# Designing a nanobody against an MpsC domain protein

The target is the Na+-translocating membrane potential-generating system MpsC domain-containing protein from Capsulimonas corticalis.

Target sequence: MSNAMTRRKQWLELESAFRLTEFVKREFGLTPGEAHAELCGDDLKVHLTRALTPIGLIISQDAQGAEALRCVYSVLYKANRSAMESIVGRIAGAPARCRQMDIDLESANVTLCFQVDAVSSVHRE

Starting nanobody, numbered sequentially rather than by an antibody scheme: QVQLQESGGGLVQPGGSLRLSCAASGTSLNARTLGWYRQAPGKERELVASISSDGEALYAESVEGRFTISRDNVKNTLYLQMNSLKPEDTAMYYCRDPRGTSWGQGTQVTVSS

Folding the sequences together gives this model.
């Protein structure tokens, strides 16, 4: 029982980090250098580091440029929120809601936060 | 920098076996979670198997029971033993640290009668 739950948790973490990395590269133009995810209870956090392009880093050094980037990513988030929820939900076998996408221009880190409904109804072991 | 190179692919008949190797240079594979991924023509890349630093293995449902991931820290090499191969296992296979985001050239596995 606990081993099967641990394997499902690890699989969800690995697959979500992988699939969301490929998604944000395609749909946001981000370039994560590293990615990982952590599931704590029902909360899945996906961490993407070194995620900004060299051009994005240059633009973000200017206050007006940083504000413009935040606006662009806000629009892209709204357009893609549902797709990201579907990706995580398919991996988890349960509904997922994306609560937040935090893009920290100073650190070049991106954090995606999902709430994933418990999968207890399909638990076999 | 870590460089991973895949080898061991080839053409095999259904039911056959292959062992893929992933040699690392530039750093030790020790203490790393590692994985094998594959991409069939026209499909997205998918995780096939991973092995944690503690040696715990995870497998995609489609390969569980047929594939075995292992690590040899002395040879600094990751392996994927593939038994009972099926045509749907035909793909380019890649090894990688799941936390990383770049890919090597891979090694082709073709299962065909």
């Amino acid at each position: 029982m606990s081993n099967a739950m641990t394997r499902r948790k690890q699989w969800l973490e690995l697959e979500s980090a992988f699939r969301l990395t490929e998604f944000v590269k395609r749909e946001f133009g981000l370039t994560p250098g590293e990615a990982h995810a952590e599931l704590c209870g029902d909360d899945l956090k996906v961490h993407l580091t070194r995620a900004l392009t060299p051009i994005g880093l240059i633009i973000s050094q200017d206050a007006q440029g940083a504000e413009a980037l935040r606006c662009v990513y806000s629009v892209l988030y709204k357009a893609n929120r549902s797709a990201m929820e579907s990706i995580v939900g398919r991996i988890a076998g349960a509904p997922a809601r994306c609560r937040q996408m935090d893009i920290d221009l100073e650190s070049a880190n991106v954090t995606l936060c999902f709430q994933v409904d418990a999968v207890s109804s399909v638990h076999r072991e | 920098q870590v460089q991973l190179q895949e080898s061991g692919g080839g053409l095999v008949q259904p039911g056959g076996s292959l062992r893929l190797s992933c040699a690392a240079s530039g750093t030790s594979l020790n203490a790393r979670t590692l994985g094998w991924y594959r991409q069939a023509p026209g499909k997205e890349r998918e995780l096939v198997a991973s092995i944690s630093s503690d040696g715990e293995a995870l497998y995609a449902e489609s390969v569980e029971g047929r594939f075995t991931i292992s690590r040899d820290n002395v040879k600094n090499t990751l392996y994927l033993q593939m038994n009972s191969l099926k045509p749907e296992d035909t793909a380019m296979y890649y090894c990688r640290d799941p936390r990383g985001t770049s890919w090597g050239q891979g090694t082709q596995v073709t299962v065909s009668s």

All structures here, and all effects of changes on binding, are computed rather than measured.

## Design 1

Q: Gly100, in the binder's CDR3 loop, only grazes target Gly33. Is the Gly100Lys variant predicted to be a poorer binder than the starting nanobody?

A: No, a far better one. Lys100 lies against target Glu34 and forms a salt bridge with it. The gain probably comes from reaching a negative charge that glycine, with no side chain, cannot use. This design becomes the incumbent, the best so far, on which new changes are made.

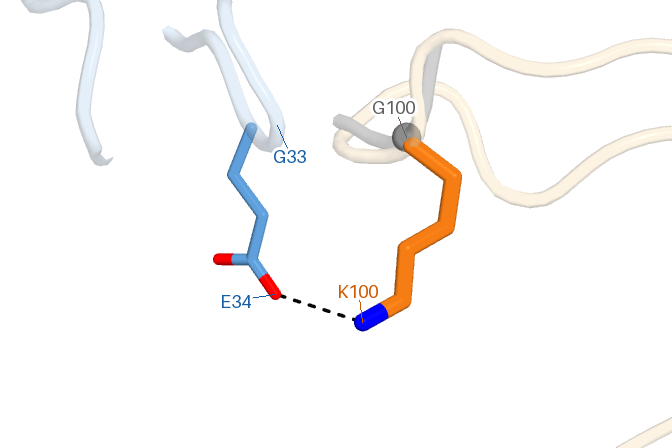
Gly100Lys beside target Gly33 and Glu34, with the old residue in gray, the new in orange and the target's in blue. Dashes in these pictures mark polar contacts in a single prediction; the discussion ignores those that don't recur across predictions.

## Design 2

Q: Binder Leu58, in CDR2, rests on target Arg7, Gln10 and Trp11. In CDR3, Arg99 contacts target His36 and makes a backbone-to-backbone hydrogen bond with Ala35. After Leu58Asp and Arg99Met, does predicted binding go down?

A: Yes, it goes down. Asp58 gains a salt bridge to Arg7 but leaves Gln10, while Met99 keeps the backbone bond but loses His36. Binder Thr33 newly meets target Leu14. Lost packing may outweigh these gains, though neither change can be blamed alone.

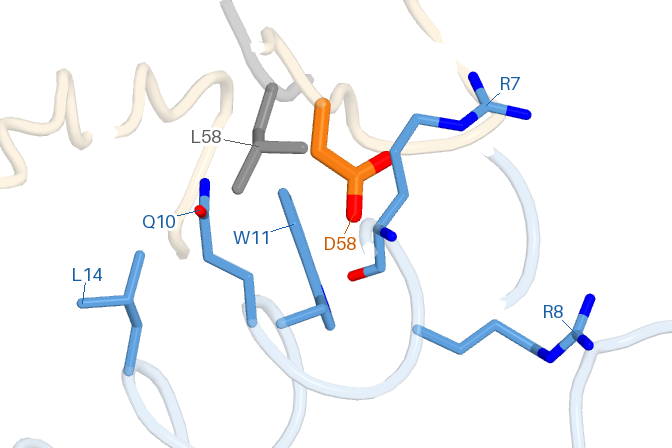
Leu58Asp with target Arg7, Gln10 and Trp11.

## Design 3

Q: Binder Ala57, in CDR2, has no lasting target contact, while Lys100 pairs with target Glu34. What do Ala57Thr and Lys100Ser do to the modelled strength of the complex?

A: They weaken it. Thr57 also makes no lasting contact, and Ser100 merely brushes target Gly33. The missing salt bridge is the likely cause, although this pair does not isolate it.

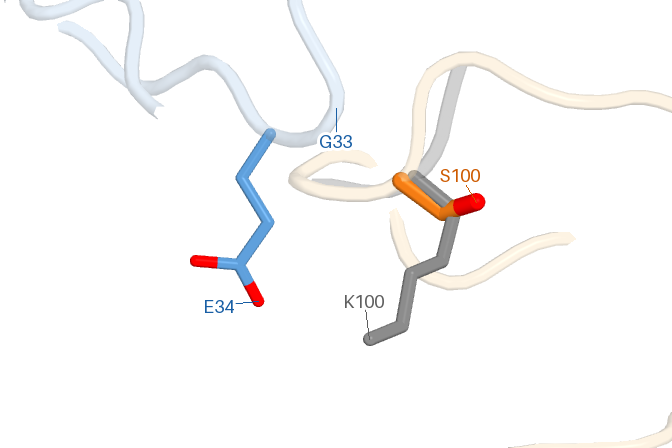
Lys100Ser near target Gly33 and Glu34.

## Design 4

Q: Is Lys100Ser alone, replacing the binder's partner for target Glu34, a predicted upgrade?

A: No, a downgrade. Ser100 again only skims target Gly33, apparently too short, and lacking the charge, to hold Glu34. This change lowers predicted binding without Ala57Thr.

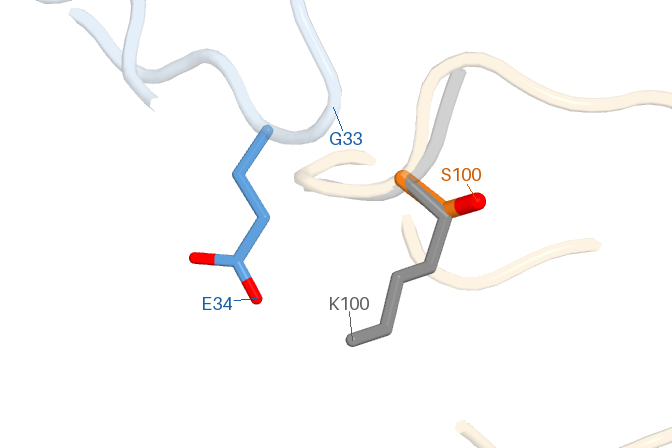
Lys100Ser beside target Gly33 and Glu34.

## Design 5

Q: Glu56, in the binder's CDR2, lightly touches target Arg7. Is the Glu56Lys variant expected to bind more poorly than the incumbent?

A: Yes, more poorly. Lys56 has no stable contact with the target. Reversing the charge plausibly turns attraction to Arg7 into repulsion, since charges interact even without close packing.

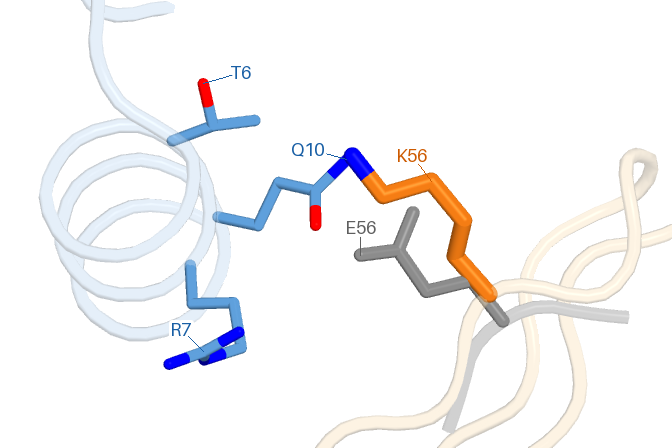
Glu56Lys with target Thr6, Arg7 and Gln10.

## Design 6

Q: Lys100Tyr puts an aromatic ring in place of the binder's salt bridge to target Glu34. Does computed binding fall?

A: Yes, it falls sharply. Tyr100 only grazes target Gly33 and Glu34, and binder Arg99 loses target His36. A new hydrogen bond from binder Ser50 to target Gln10 does not compensate. The neutral ring seems both to forfeit the charge pair and to disturb its neighbor.

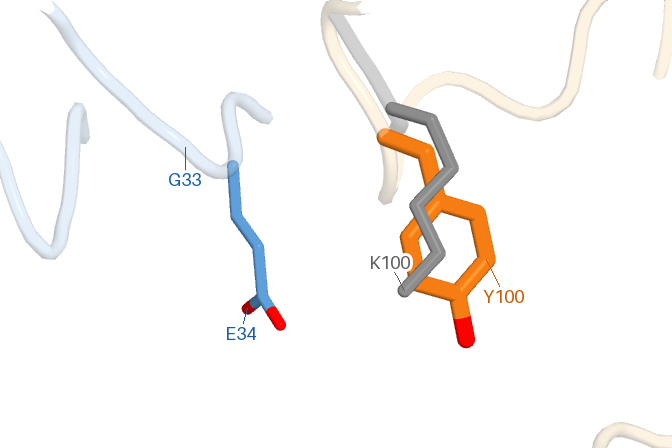
Lys100Tyr near target Gly33 and Glu34.

## Design 7

Q: In the binder's CDR2, Ser50 brushes target Leu14 and Tyr59 brushes target Trp11. What do Ser50Trp and Tyr59His do to the predicted strength of the complex?

A: They weaken it. Trp50 settles against target Gln10 and Leu14, while His59 has no lasting contact. The contacts do not explain the loss well, but they show that added packing is no guarantee of a gain.

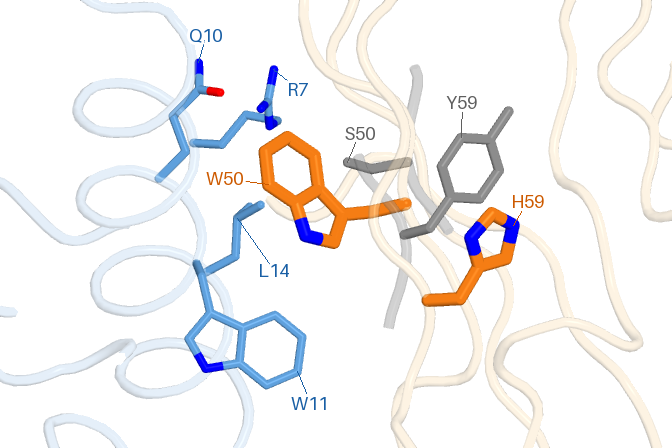
Ser50Trp and Tyr59His with target Arg7, Gln10, Trp11 and Leu14.

## Design 8

Q: Binder Lys100 offers target Glu34 both a hydrocarbon stem and a positive tip. Is Lys100Leu, with a purely hydrocarbon side chain, a predicted upgrade?

A: No, a large downgrade. Leu100 scarcely reaches target Gly33 and Glu34. With serine, tyrosine and leucine all falling short, a positive charge on a long side chain looks like the useful feature.

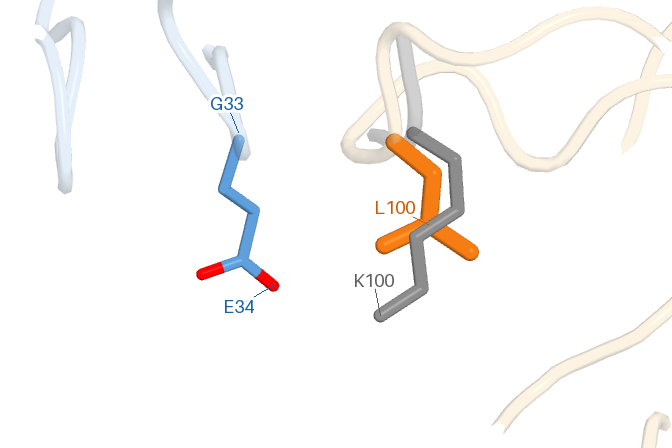
Lys100Leu beside target Gly33 and Glu34.

## Design 9

Q: Binder Ser50 and Tyr59 make glancing contact with target Leu14 and Trp11, respectively. Is the variant with Ser50Asp and Tyr59Trp predicted to be a poorer binder than the incumbent?

A: Yes, far poorer. Asp50 presses on Leu14, and Trp59 only skims target Arg7 and Trp11. Placing a carboxylate against a nonpolar side chain may cost it favorable contact with water, though the tryptophan could also contribute.

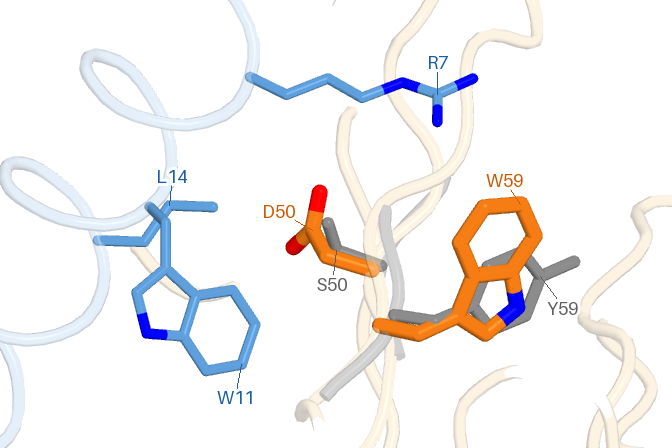
Ser50Asp and Tyr59Trp with target Arg7, Trp11 and Leu14.

## Design 10

Q: Binder Arg99 leans on target His36 and bonds through its backbone to Ala35, both in a strand. After Arg99Asn, does modelled binding go down?

A: Yes, a long way. Asn99 keeps the backbone bond but loses His36, as methionine does in design 2. Arginine's long side chain and flat tip probably add packing that the backbone bond cannot replace.

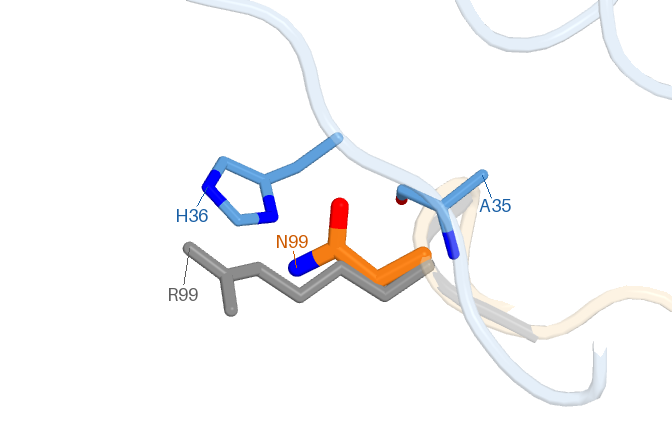
Arg99Asn beside target Ala35 and His36.

## Design 11

Q: Binder Glu56 grazes target Arg7, and binder Leu58 nestles among Arg7, Gln10 and Trp11 on a target helix. What do Glu56Gly and Leu58Phe do to the computed strength of the complex?

A: They weaken it greatly. The nanobody can no longer be placed reliably on the target, so its new contacts are unknown. Lost attraction to Arg7, a looser loop or crowding by the ring could each play a part.

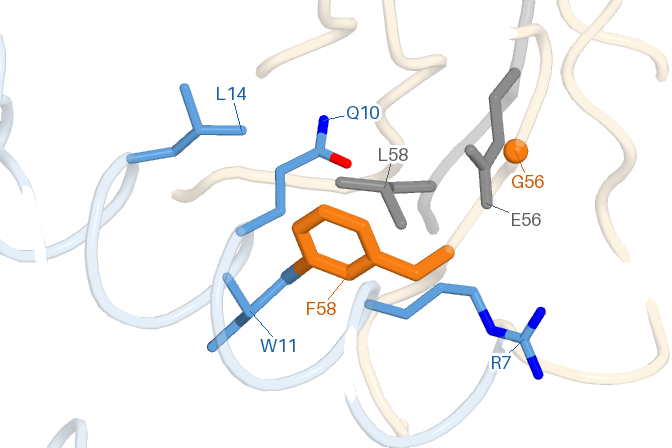
Glu56Gly and Leu58Phe with target Arg7, Gln10, Trp11 and Leu14.

## Design 12

Q: Thr101, in the binder's CDR3, sits against target Thr21, Gly33 and Glu34 and hydrogen-bonds to the target backbone at Pro32 and Gly33. Is Thr101Asp a predicted upgrade?

A: No, a severe downgrade, with no trustworthy bound arrangement. Aspartate lacks threonine's methyl group and hydrogen-donating hydroxyl, and its charge probably sits badly near backbone oxygens and Glu34.

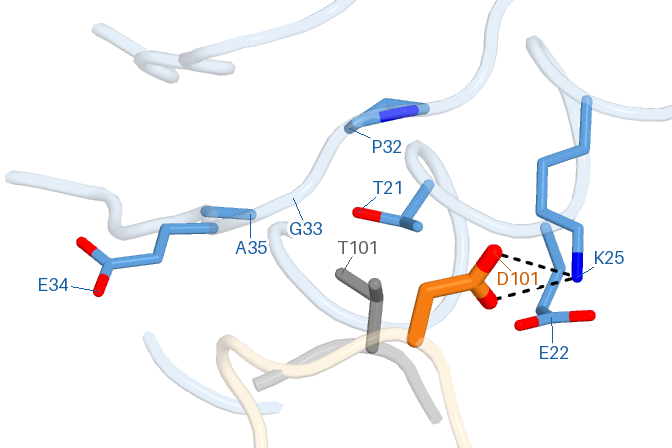
Thr101Asp with target Thr21, Pro32, Gly33 and Glu34.

## Design 13

Q: Binder Leu58 contacts target Arg7, Gln10 and Trp11, while binder Thr101 bonds to target Pro32 and Gly33. Is the variant with Leu58Gln and Thr101His expected to bind more poorly than the incumbent?

A: Yes, much more poorly, and its placement is too uncertain to read contacts from. Histidine may be too bulky for threonine's niche, or glutamine too polar for leucine's. The effects cannot be separated.

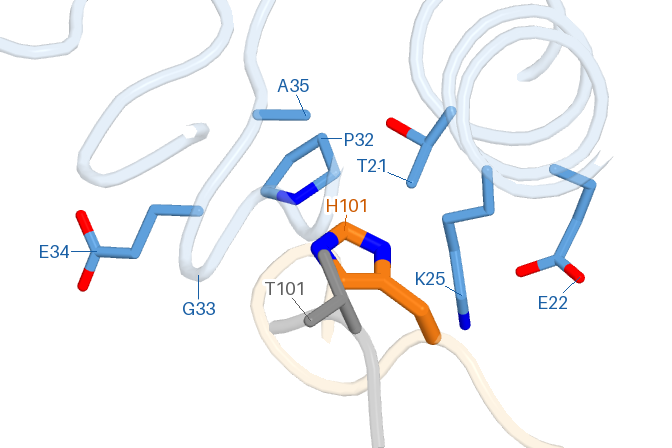
Thr101His with target Thr21, Lys25, Pro32 and Gly33.

## Design 14

Q: Binder Ser50 skims target Leu14, and binder Thr101 fits against target Thr21, Gly33 and Glu34. After Ser50Leu and Thr101Ser, does predicted binding drop?

A: Yes, steeply, and no dependable model of the complex emerges. Serine keeps a hydroxyl, so threonine's methyl may matter, but the larger residue at binder position 50 could equally be responsible.

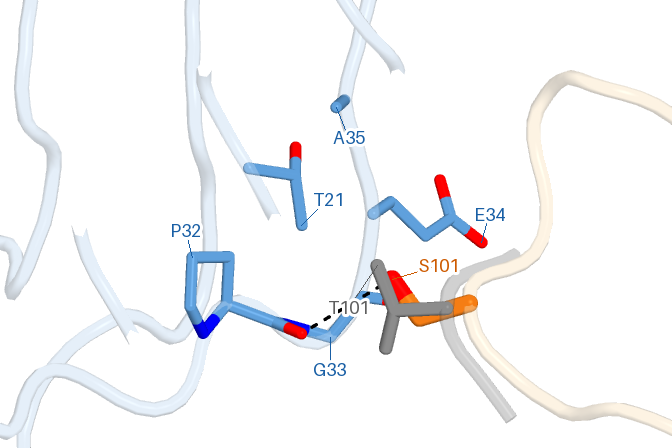
Thr101Ser near target Thr21, Pro32, Gly33 and Glu34.

## Design 15

Q: Binder Tyr59 just reaches target Trp11. What does Tyr59Arg do to the modelled strength of the complex?

A: Nothing notable, and the incumbent stays. Arg59 touches Trp11 just as lightly. This tolerance hints, without proving it, that binder position 50 drives the losses in designs 7 and 9.

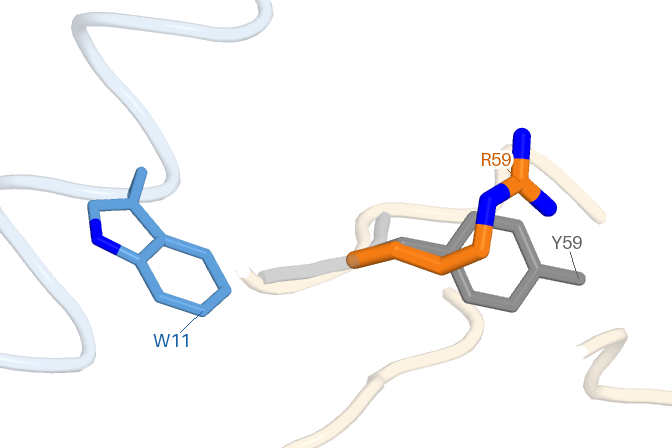
Tyr59Arg beside target Trp11.

## Design 16

Q: Neither Leu34 in the binder's CDR1 nor Ser53 in its CDR2 keeps contact with the target. Is Leu34Trp with Ser53Thr a predicted upgrade?

A: Yes, an upgrade, and both changes join Lys100 in the new incumbent. Neither new residue has a lasting target contact, so contacts do not explain the gain. One or both might steady the binding loops.

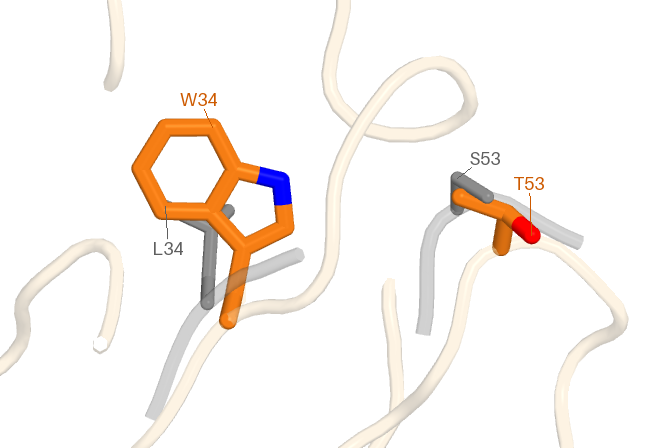
Leu34Trp and Ser53Thr, with no target residue close enough to draw.

## Design 17

Q: Binder Leu58 still rests on target Arg7, Gln10 and Trp11. Is the Leu58Arg variant predicted to be a poorer binder than the new incumbent?

A: Yes, far poorer. Arg58 contacts Trp11 and hydrogen-bonds to Gln10 but loses Arg7, perhaps through charge repulsion. Binder Glu44 gains a salt bridge to target Arg26, and binder Arg45 gains packing on target Phe18, without making up the loss. Leucine's fit across the whole patch seems to matter more.

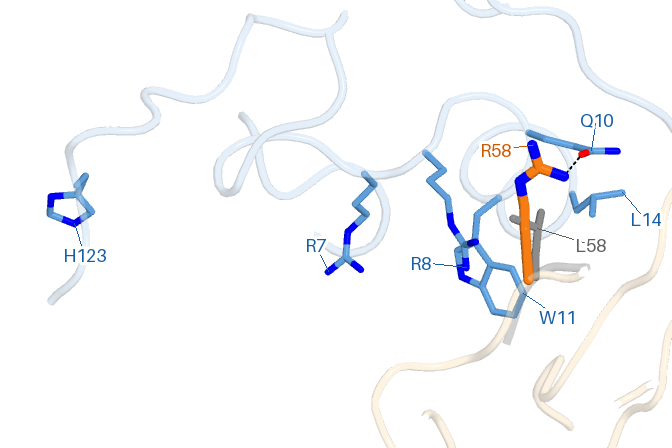
Leu58Arg with target Arg7, Arg8, Gln10 and Trp11.

## Design 18

Q: Binder Ala31, in CDR1, has no stable target contact, while Pro98, in CDR3, lies on target Leu14. After Ala31Gly and Pro98Val, does computed binding go down?

A: No, it goes up instead, and both changes enter the incumbent. Gly31 makes no lasting contact, and Val98 keeps Leu14. Relative to the previous incumbent, binder Arg45 gains packing on target Phe18, and binder Thr101 adds a backbone hydrogen bond to target Lys25. Valine may preserve nonpolar contact while freeing the loop from proline's rigidity, but neither change is tested alone.

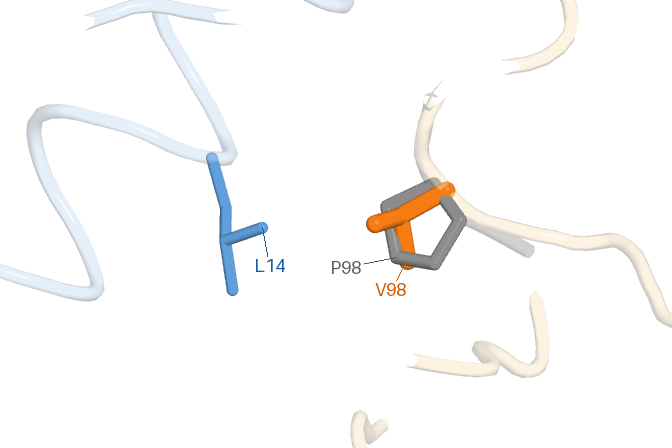
Pro98Val beside target Leu14.

## Design 19

Q: Binder Leu58 covers target Arg7, Gln10 and Trp11. Binder Lys100 pairs with target Glu34 but also lies near the like charge of target Arg50. Is Leu58Phe with Lys100Tyr a predicted upgrade?

A: No, a large downgrade. Phe58 keeps Arg7 and Trp11 but loses Gln10, and Tyr100 rests on Glu34 without a salt bridge. Those losses apparently outweigh any relief from repulsion by Arg50.

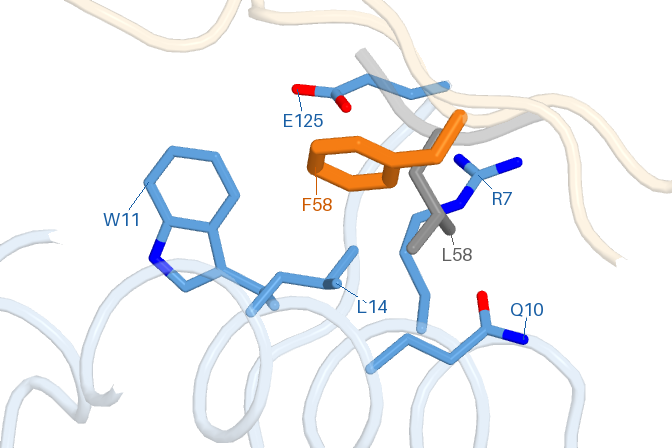
Leu58Phe with target Arg7, Gln10, Trp11 and Leu14.

## What this target wants from a binder

The best overall is design 18, which carries Ala31Gly, Leu34Trp, Ser53Thr, Pro98Val and Gly100Lys. It is predicted to bind far better than the start, with a confidently modelled interface.

Final sequence: QVQLQESGGGLVQPGGSLRLSCAASGTSLNGRTWGWYRQAPGKERELVASISTDGEALYAESVEGRFTISRDNVKNTLYLQMNSLKPEDTAMYYCRDVRKTSWGQGTQVTVSS

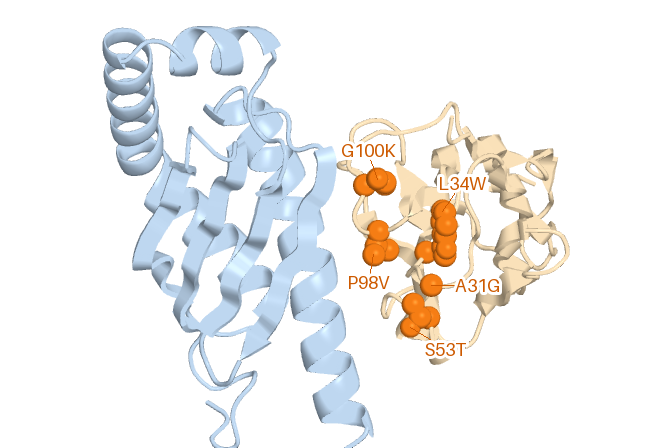
The whole final complex, with the target pale blue, the binder pale orange and side chains that differ from the start as orange spheres.

Along the target's loop and strand from Pro32 to His36, the predictions favor a CDR3 with Arg99 against His36, a long, positive Lys100 for Glu34, and a compact Thr101 that hydrogen-bonds to the target backbone.

On the target's helical face, they favor mostly nonpolar packing: binder Leu58 on Arg7, Gln10 and Trp11, and binder Val98 on Leu14. The binder's framework also contributes, although no change tests it. Its Leu47 and Ala60 meet target Trp11, its Tyr37, Arg45 and Trp103 gather on target Phe18, and its Glu44 pairs with target Arg19. Binder Trp34 with Thr53, and Gly31 with Val98, are supported only as pairs.

In the binder, the predictions argue against neutral residues at 100, asparagine at 99, aspartate at 101, and positive charge at 56 or 58, near target Arg7. They also favor leaving Ser50 small, though that evidence comes only from combined changes.